User: The target is the acyl carrier protein from Xenorhabdus: MLKEPNSVKEIIVKEVRFIFNQSNIKDDYNNIYIDESSNLIDDLNFTSLMIARLIMELNERLKVEPFGNDYHFSDIKSVKDIINAYINTIEKNNL

The starting antibody Fv, numbered sequentially along its heavy chain (HC) and light chain (LC), is: VH: QVQLVQSGAEVKKPGASVKVSCKASGYTFTDYLIHWVRQAPGQGLEWMGRIFTNWGNAKYAPRLQDRVTMTRDTSTSTVYMELSSLRSEDTAVYYCARGGSRGQGGLAYWGQGTTVTVSS VL: DVVMTQSPLSLPVTLGQPASISCKSSQSFNPLYGPYNLNWFQQRPGQSPRRLIYEVSKRASGVPDRFSGSGSGTDFTLKISRVEAEDVGVYYCMQAHSNYWTFGQGTRLEIK

Predicted complex (target, then binder):
Amino acid sequence: MLKEPNSVKEIIVKEVRFIFNQSNIKDDYNNIYIDESSNLIDDLNFTSLMIARLIMELNERLKVEPFGNDYHFSDIKSVKDIINAYINTIEKNNL
Amino acid sequence: QVQLVQSGAEVKKPGASVKVSCKASGYTFTDYLIHWVRQAPGQGLEWMGRIFTNWGNAKYAPRLQDRVTMTRDTSTSTVYMELSSLRSEDTAVYYCARGGSRGQGGLAYWGQGTTVTVSS
Amino acid sequence: DVVMTQSPLSLPVTLGQPASISCKSSQSFNPLYGPYNLNWFQQRPGQSPRRLIYEVSKRASGVPDRFSGSGSGTDFTLKISRVEAEDVGVYYCMQAHSNYWTFGQGTRLEIK
Repeated sequence: MLKEPNSVKEIIVKEVRFIFNQSNIKDDYNNIYIDESSNLIDDLNFTSLMIARLIMELNERLKVEPFGNDYHFSDIKSVKDIINAYINTIEKNNL
Repeated sequence: QVQLVQSGAEVKKPGASVKVSCKASGYTFTDYLIHWVRQAPGQGLEWMGRIFTNWGNAKYAPRLQDRVTMTRDTSTSTVYMELSSLRSEDTAVYYCARGGSRGQGGLAYWGQGTTVTVSS
Repeated sequence: DVVMTQSPLSLPVTLGQPASISCKSSQSFNPLYGPYNLNWFQQRPGQSPRRLIYEVSKRASGVPDRFSGSGSGTDFTLKISRVEAEDVGVYYCMQAHSNYWTFGQGTRLEIK
């Protein structure tokens, strides 16, 4: 499946929101605004398990696997880091 | 009844630090974020940052991030804001404020304010 | 940085007459990241701020229905249908984002 960069961004941001909301049903926590600059651990309190679940779901939806070769899980800080990894890998595969 | 009660007024010299407390009651402390907002004399409101009361993670306004630290103690339902390397322009009333219920984001309830005066 | 610009900065009003305060944002909001959550606050003389409006147009609990909020995109308005003596104070808009929140400069409402 070929995805435009904005469509890839939309899928990733929505999945981050979904995982965050599943883990955080508290009243105010669901009001949090999540964007590209959001830090997964510092801003959203993602655990290693939550990050692993996010990557597994994104690999399935986007049909590429950026992490493990060109990108490392330890390099993930922000939502933007994830977006860049998937976009760059999709673009590389389309060459 | 939601209530945020802050510590008393402080007078500090330039270069010192101040730590203001905000004790919450009337709700489940860990269900809501606490924010800090300050207001210099005759000026508007400035957002300083916020803390997740359950996890303790904080995010600070860029202008202040090198000098501000927010912490909480869930056993006493209390949030603390510490501002270091104080300057005269840090003279202000400091407010804690609680976030809103689901779908009601923003600053729903406010503390009474703590006056911090920085003078030589 | 999102700048919130209020007008007017000073608003003298006759008791019983309407009042209107404008708040303009320097940026529009991307709905992908969440709904635009614009708040309005009232700060009476010598008091802490009090929330009037959340999510652009929804009144907070205990706020009289003479207060209303509206707007979309970058343009937002707080209206008071009939000003009462207890409405004297400074009114602030605020954009509520997960990263950095910003207030308007404030509008001082006074009775003529």

Expert: All structures and binding outcomes here are computer predictions, not measurements.

User: If HC G99T is the only difference from the starting design, does binding remain the same?

Expert: No, it is predicted to decrease. HC G99, in CDR-H3, only grazes target D28. Threonine rests against that aspartate and hydrogen-bonds to it, but HC Y32 stops packing on target D27. A branched side chain here may crowd its neighbours, costing more than the new bond returns. The starting sequence remains the working design.

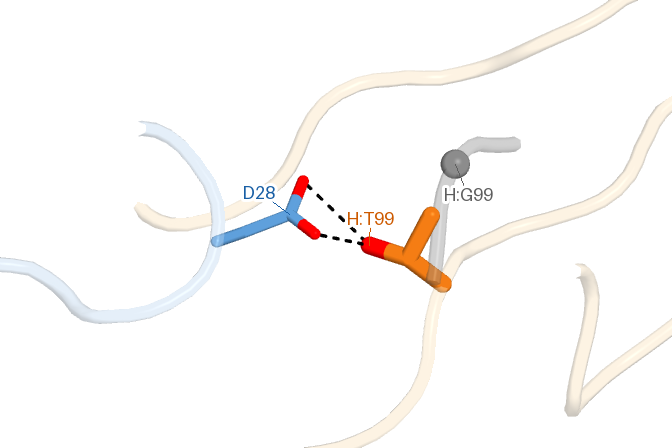
HC G99T beside target D28, with the old side chain in gray, the new one in orange and target residues in blue. Only one of the repeated predictions is pictured each time, with dashes for its possible hydrogen bonds; the discussion ignores those that don't recur across predictions.

User: Does HC N57Y weaken or strengthen the association with the target?

Expert: It weakens the modelled association. HC N57, in CDR-H2, hydrogen-bonds to the backbone of target I41 and D42. Tyrosine lies against D42 without those bonds, suggesting that a short amide suits this stretch of backbone better than a bulky ring.

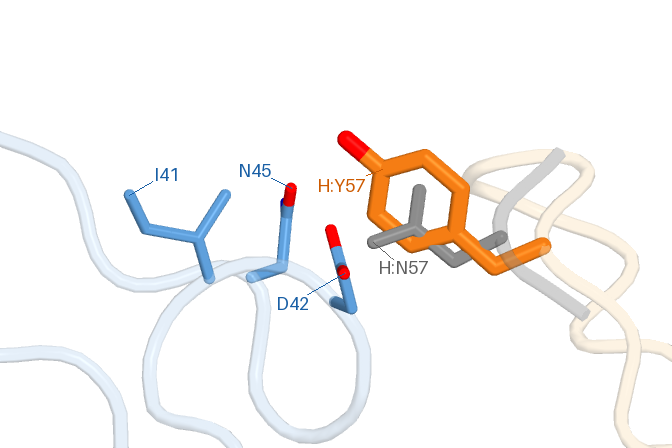
HC N57Y with target I41, D42 and N45.

User: Assess whether HC Y32H is likely to gain or lose affinity.

Expert: Likely neither; predicted affinity holds. HC Y32, in CDR-H1, sits against target D27 and D28 and hydrogen-bonds to D27. Histidine keeps the packing without that bond, while HC N54 gains a hydrogen bond to target Y29. The smaller ring seems adequate, but the working design keeps tyrosine.

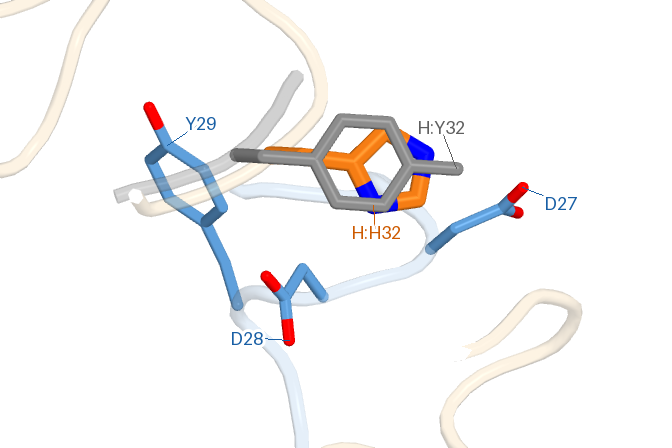
HC Y32H with target D27, D28 and Y29.

User: Is LC F29Y an improvement or a regression over the working design?

Expert: Neither; its computed binding is on par. This CDR-L1 position has no lasting contact with the target as either residue, so the added hydroxyl has no evident partner there. HC R102 picks up a hydrogen bond to target N30, to no apparent benefit, and the mutation is left out.

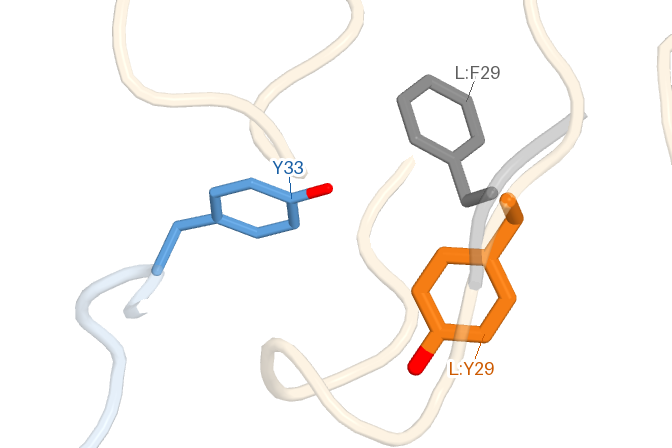
LC F29Y with target Y33.

User: What happens to binding if we go with HC L33D?

Expert: It is predicted to get weaker. HC L33, in CDR-H1, nestles against target D28, Y29 and I32, with a backbone hydrogen bond to D28. Aspartate still touches Y29 and hydrogen-bonds to it, but leaves I32, and the backbone bond moves to target D27.

That puts its negative charge close to the like charge of D27. Repulsion and lost hydrophobic packing probably outweigh the contacts gained elsewhere, including those from LC F29 and N30 to target Y33.

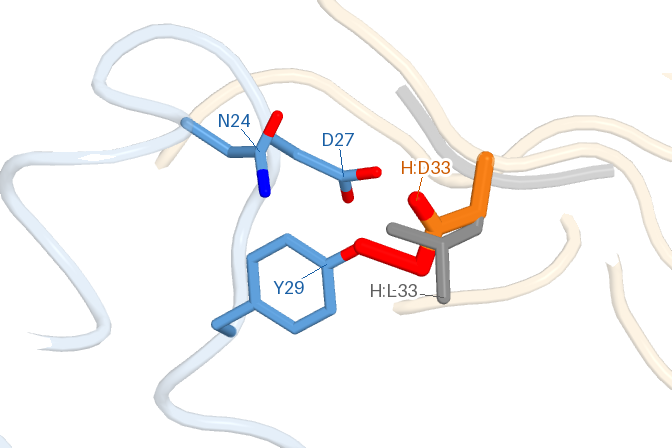
HC L33D with target N24, D27 and Y29, the old binder superimposed on the new pose.

User: I only have budget for variants that improve binding. Does HC D31W qualify?

Expert: It doesn't; predicted binding is flat. HC D31, in CDR-H1, leans on target K26, and its backbone hydrogen-bonds to the backbone of target D28. Tryptophan does both too. A main-chain bond needs no particular side chain, which may be why so large a change is tolerated.

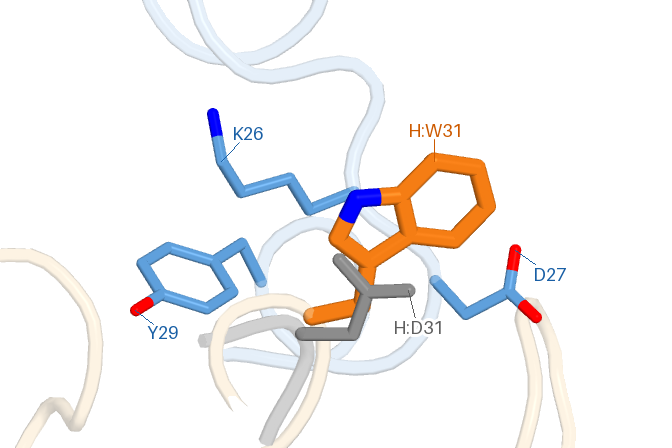
HC D31W with target K26, D27 and Y29.

User: If HC F52K is the only change to the working design, does binding stay the same?

Expert: No, it is expected to fall sharply. HC F52, in CDR-H2, covers target Y29 and I32. Lysine gives up that packing and instead hydrogen-bonds to target N45 and the backbone of D43, while HC N57 loses its bond to the backbone of target I41. Polar contacts appear to be a poor exchange for covering this hydrophobic patch.

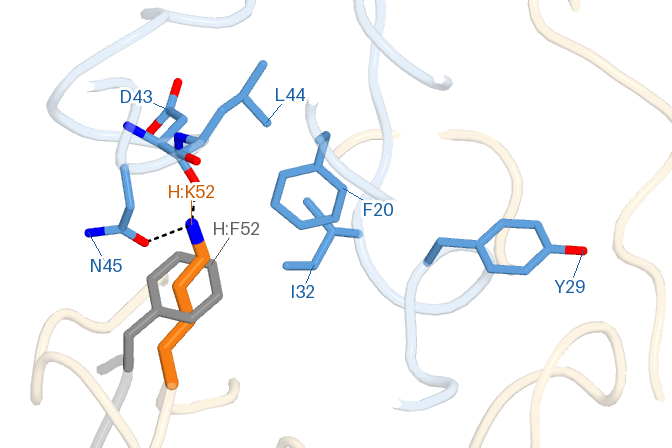
HC F52K with target F20, Y29, I32, D43, L44 and N45.

User: Does HC D31N strengthen or weaken the association?

Expert: It does neither in the prediction. Asparagine preserves the packing on target K26 and the main-chain bond with D28. Elsewhere, HC R102 gains a hydrogen bond to target N30 and HC N57 loses its bond to target I41. Together with the tryptophan round, this suggests HC position 31 does not need a negative charge. The working design is still the starting sequence.

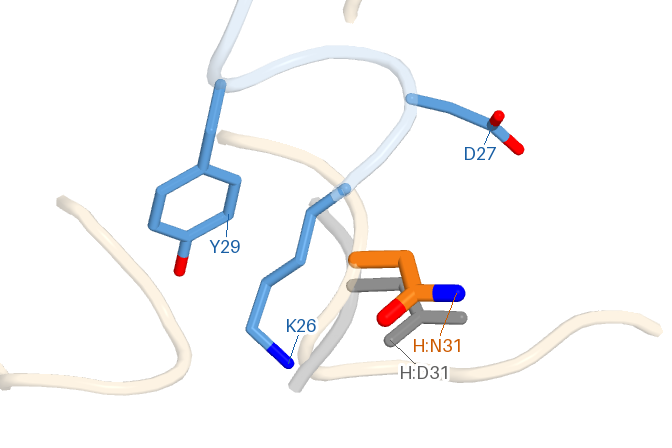
HC D31N with target K26, D27 and Y29.

User: Is HC R102Y likely to gain or lose affinity for the target?

Expert: It is predicted to gain affinity. HC R102, in CDR-H3, hydrogen-bonds to the backbone of target I25, shares a main-chain bond with D27 and touches N30. Tyrosine trades those bonds for packing across target D27, N30 and N31, and LC Y33 gains contact with target E36.

A flat, rigid ring may fit this surface at less cost than a flexible arginine, even beside an acidic residue. HC R102Y joins the working design.

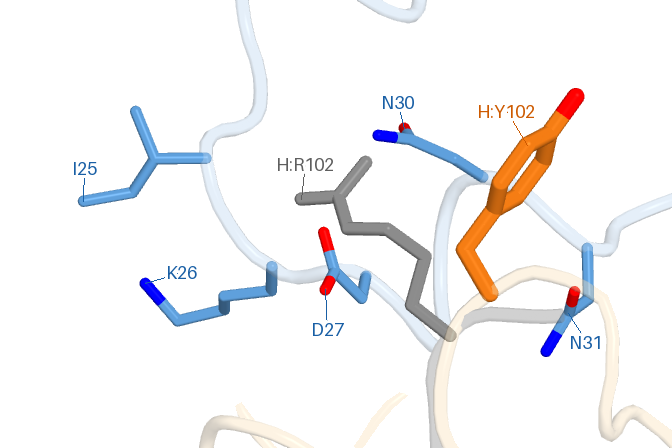
HC R102Y with target I25, K26, D27, N30 and N31.

User: In terms of binding, is LC G34D an improvement or a regression over that design?

Expert: A large regression, as modelled. Position 34, in CDR-L1, only brushes target R17 as either residue, and aspartate forms no salt bridge with it. The pose shifts: HC T30 loses its backbone hydrogen bond to target Y29, and HC Y32 and L33 exchange contacts with target D28 for ones with K26 and D27. Glycine may permit a loop shape that aspartate disfavors, though the local contacts do not explain the loss.

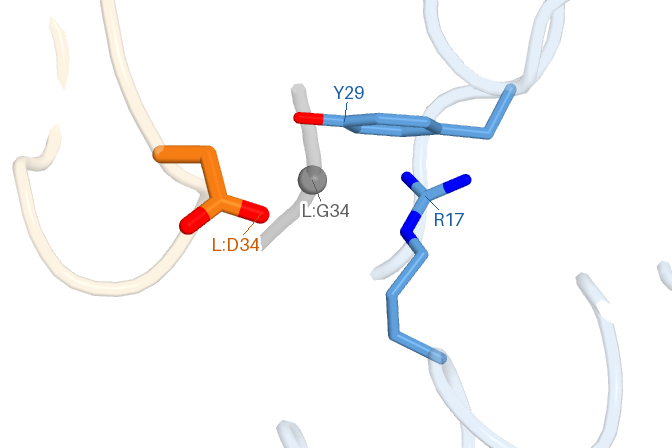
LC G34D with target R17 and Y29, the old binder superimposed on the new pose.

User: What happens to binding with HC W55Y?

Expert: Predicted binding gets much weaker. HC W55, in CDR-H2, spreads across target F20, N24, Y29 and N45, whereas tyrosine keeps only N45. The antibody shifts on the target, and backbone hydrogen bonds from HC T30 to target Y29 and from HC L33 to target D28 disappear. Being aromatic is apparently not enough; the breadth of the indole seems necessary to span this patch.

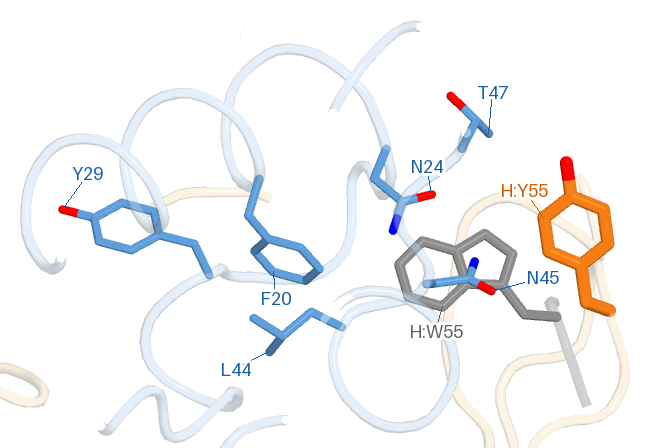
HC W55Y with target F20, N24, Y29, L44, N45 and T47.

User: My budget covers only mutations that raise binding. Does LC Y33M qualify?

Expert: It doesn't; computed binding drops steeply. In the working design, LC Y33 of CDR-L1 lies against target V13, Y33, I34, D35 and E36. It hydrogen-bonds to target K9 and E36 and has backbone bonds involving R17 and I34. Methionine retains only the V13 contact, and neighbouring LC L32 comes away from target K14. With neither ring nor hydroxyl, it probably cannot serve a site that mixes nonpolar and charged groups.

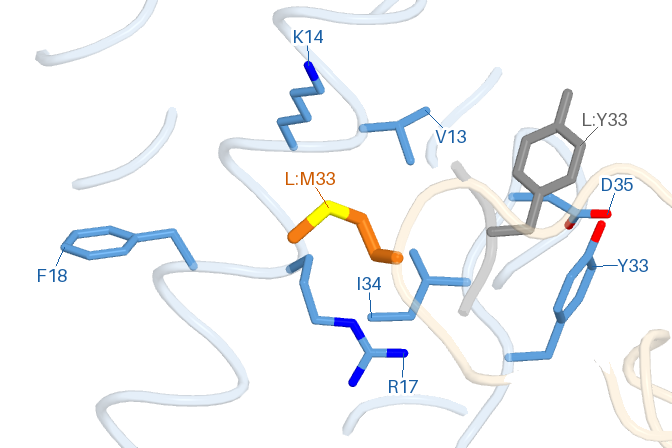
LC Y33M with target V13, K14, R17, F18, Y33, I34 and D35.

User: With LC N99W as the only difference from the working design, is binding unchanged?

Expert: No, it is expected to decrease. LC N99, in CDR-L3, touches target Y33 and hydrogen-bonds to D35 and S37. Tryptophan abandons these for packing against target D43, and LC Y33 loses its hold on target E36. The large ring seems ill suited to the polar niche that asparagine occupies.

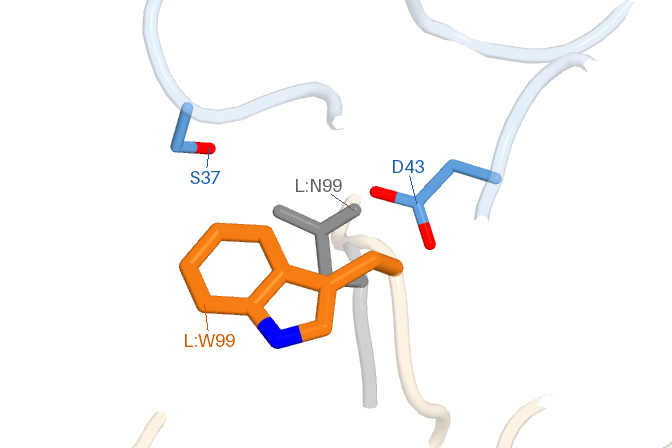
LC N99W with target S37 and D43, the old binder superimposed on the new pose.

User: Does HC F52I weaken or strengthen the association?

Expert: It strengthens the predicted association. Isoleucine covers target Y29 and I32, just as phenylalanine does. Around it, HC L33 regains contact with target I32 and HC N57 gains a hydrogen bond to target D43. There are losses too: HC T53's backbone bond to target Y29, LC H97's packing on target Y33 and LC N99's bond to target D35.

The contacts alone do not settle the balance. Unlike lysine, isoleucine keeps the position hydrophobic, and its smaller size may let its neighbours fit better. The working design now carries HC F52I/R102Y.

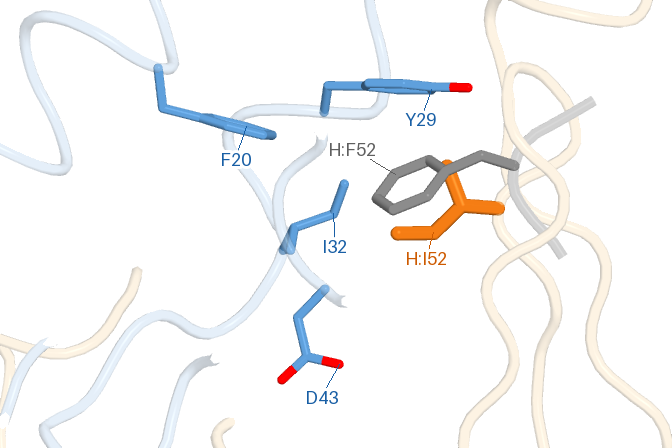
HC F52I with target F20, Y29, I32 and D43.

User: Assess whether HC Y32W is likely to gain or lose affinity.

Expert: It is predicted to lose a great deal. Tryptophan still rests on target D27 and D28, but tyrosine's hydrogen bond to D27 goes, as does the main-chain bond between HC D31 and target D28. Histidine lacks the D27 bond without penalty in its round, so the likelier cause is extra bulk disturbing the CDR-H1 backbone.

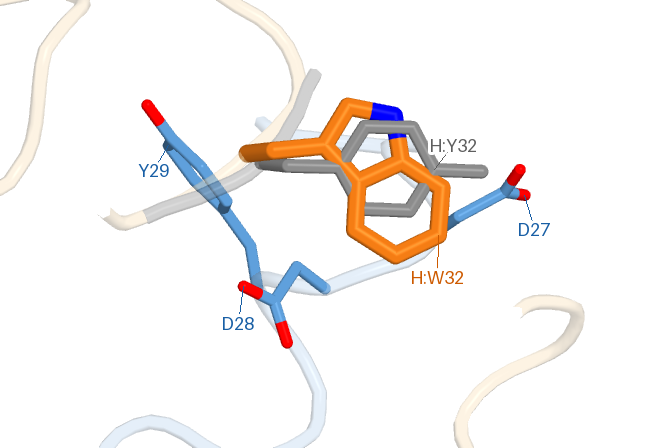
HC Y32W with target D27, D28 and Y29.

User: What happens if we go with HC S101Y?

Expert: Modelled binding gets far weaker. HC S101, in CDR-H3, makes only glancing contact with target D27 in the working design. The tyrosine variant cannot be placed reliably on the target, so its contacts are unknown. There may be too little room for a ring, but that is conjecture.

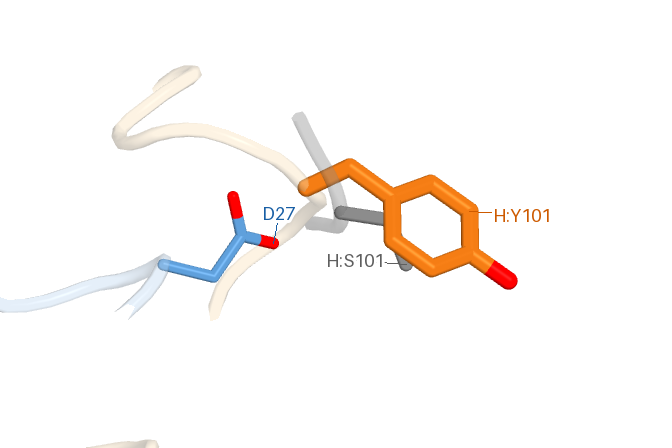
HC S101Y with target D27, the variant superimposed on the earlier design's pose.

User: On the current working design, is LC G34D an improvement or a regression?

Expert: A predicted regression, though milder than in its earlier round. Where glycine skims target R17, aspartate now lies against target Y33. Meanwhile, LC L32 loses contact with target V13, and HC N54 loses its packing and backbone bond with target Y29. Both backgrounds lose contacts far from the mutation, consistent with this glycine helping to set how the antibody sits.

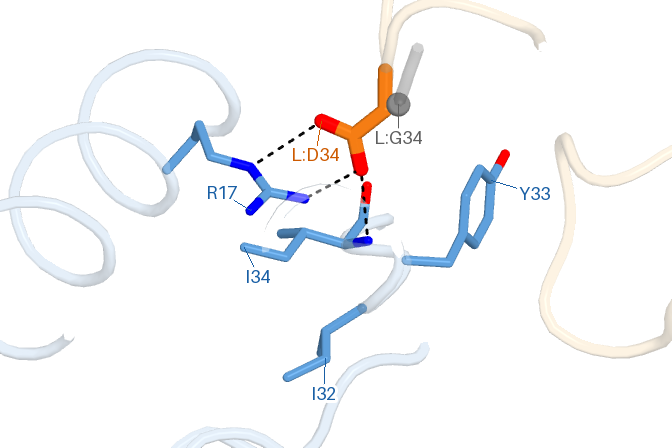
LC G34D with target R17, I32, Y33 and I34.

User: Which design comes out best overall?

Expert: HC F52I/R102Y, with the light chain unchanged. It is predicted to bind far better than the starting design, and its interface is modelled with confidence.

Its sequence is: VH: QVQLVQSGAEVKKPGASVKVSCKASGYTFTDYLIHWVRQAPGQGLEWMGRIITNWGNAKYAPRLQDRVTMTRDTSTSTVYMELSSLRSEDTAVYYCARGGSYGQGGLAYWGQGTTVTVSS VL: DVVMTQSPLSLPVTLGQPASISCKSSQSFNPLYGPYNLNWFQQRPGQSPRRLIYEVSKRASGVPDRFSGSGSGTDFTLKISRVEAEDVGVYYCMQAHSNYWTFGQGTRLEIK

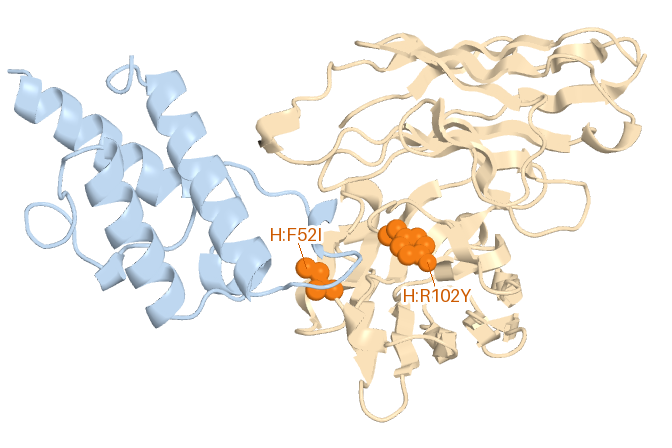
The whole final complex, with the target in pale blue, the binder in pale orange and the HC F52I/R102Y side chains as orange spheres.

User: What does this target want from a binder?

Expert: The predictions favor hydrophobic cover over target Y29 and I32, supplied by leucine at HC 33 and isoleucine at HC 52, with a broad tryptophan at HC 55 reaching across to target F20 and N45. On the light chain, they favor tyrosine at LC 33, which combines packing on target V13 and Y33 to D35 with hydrogen bonding.

Around target D27 and D28, backbone bonds and fit appear to count for more than opposite charge. HC 32 takes tyrosine or histidine, and HC 31 accepts aspartate, asparagine or tryptophan. HC 102 does better with tyrosine than arginine, although its contact in the final model is a backbone bond to D27, leaving the ring's role uncertain. Short polar asparagines suit HC 57 and LC 99.

The predictions argue against charged residues on the hydrophobic patch, as in HC L33D and F52K, and against shrinking HC W55 or removing the ring of LC Y33. They also disfavor tryptophan at HC 32 and large aromatics at HC 57, HC 101 and LC 99. HC G99 and LC G34 fare better than the replacements tried, so a residue with little target contact is not necessarily free to change.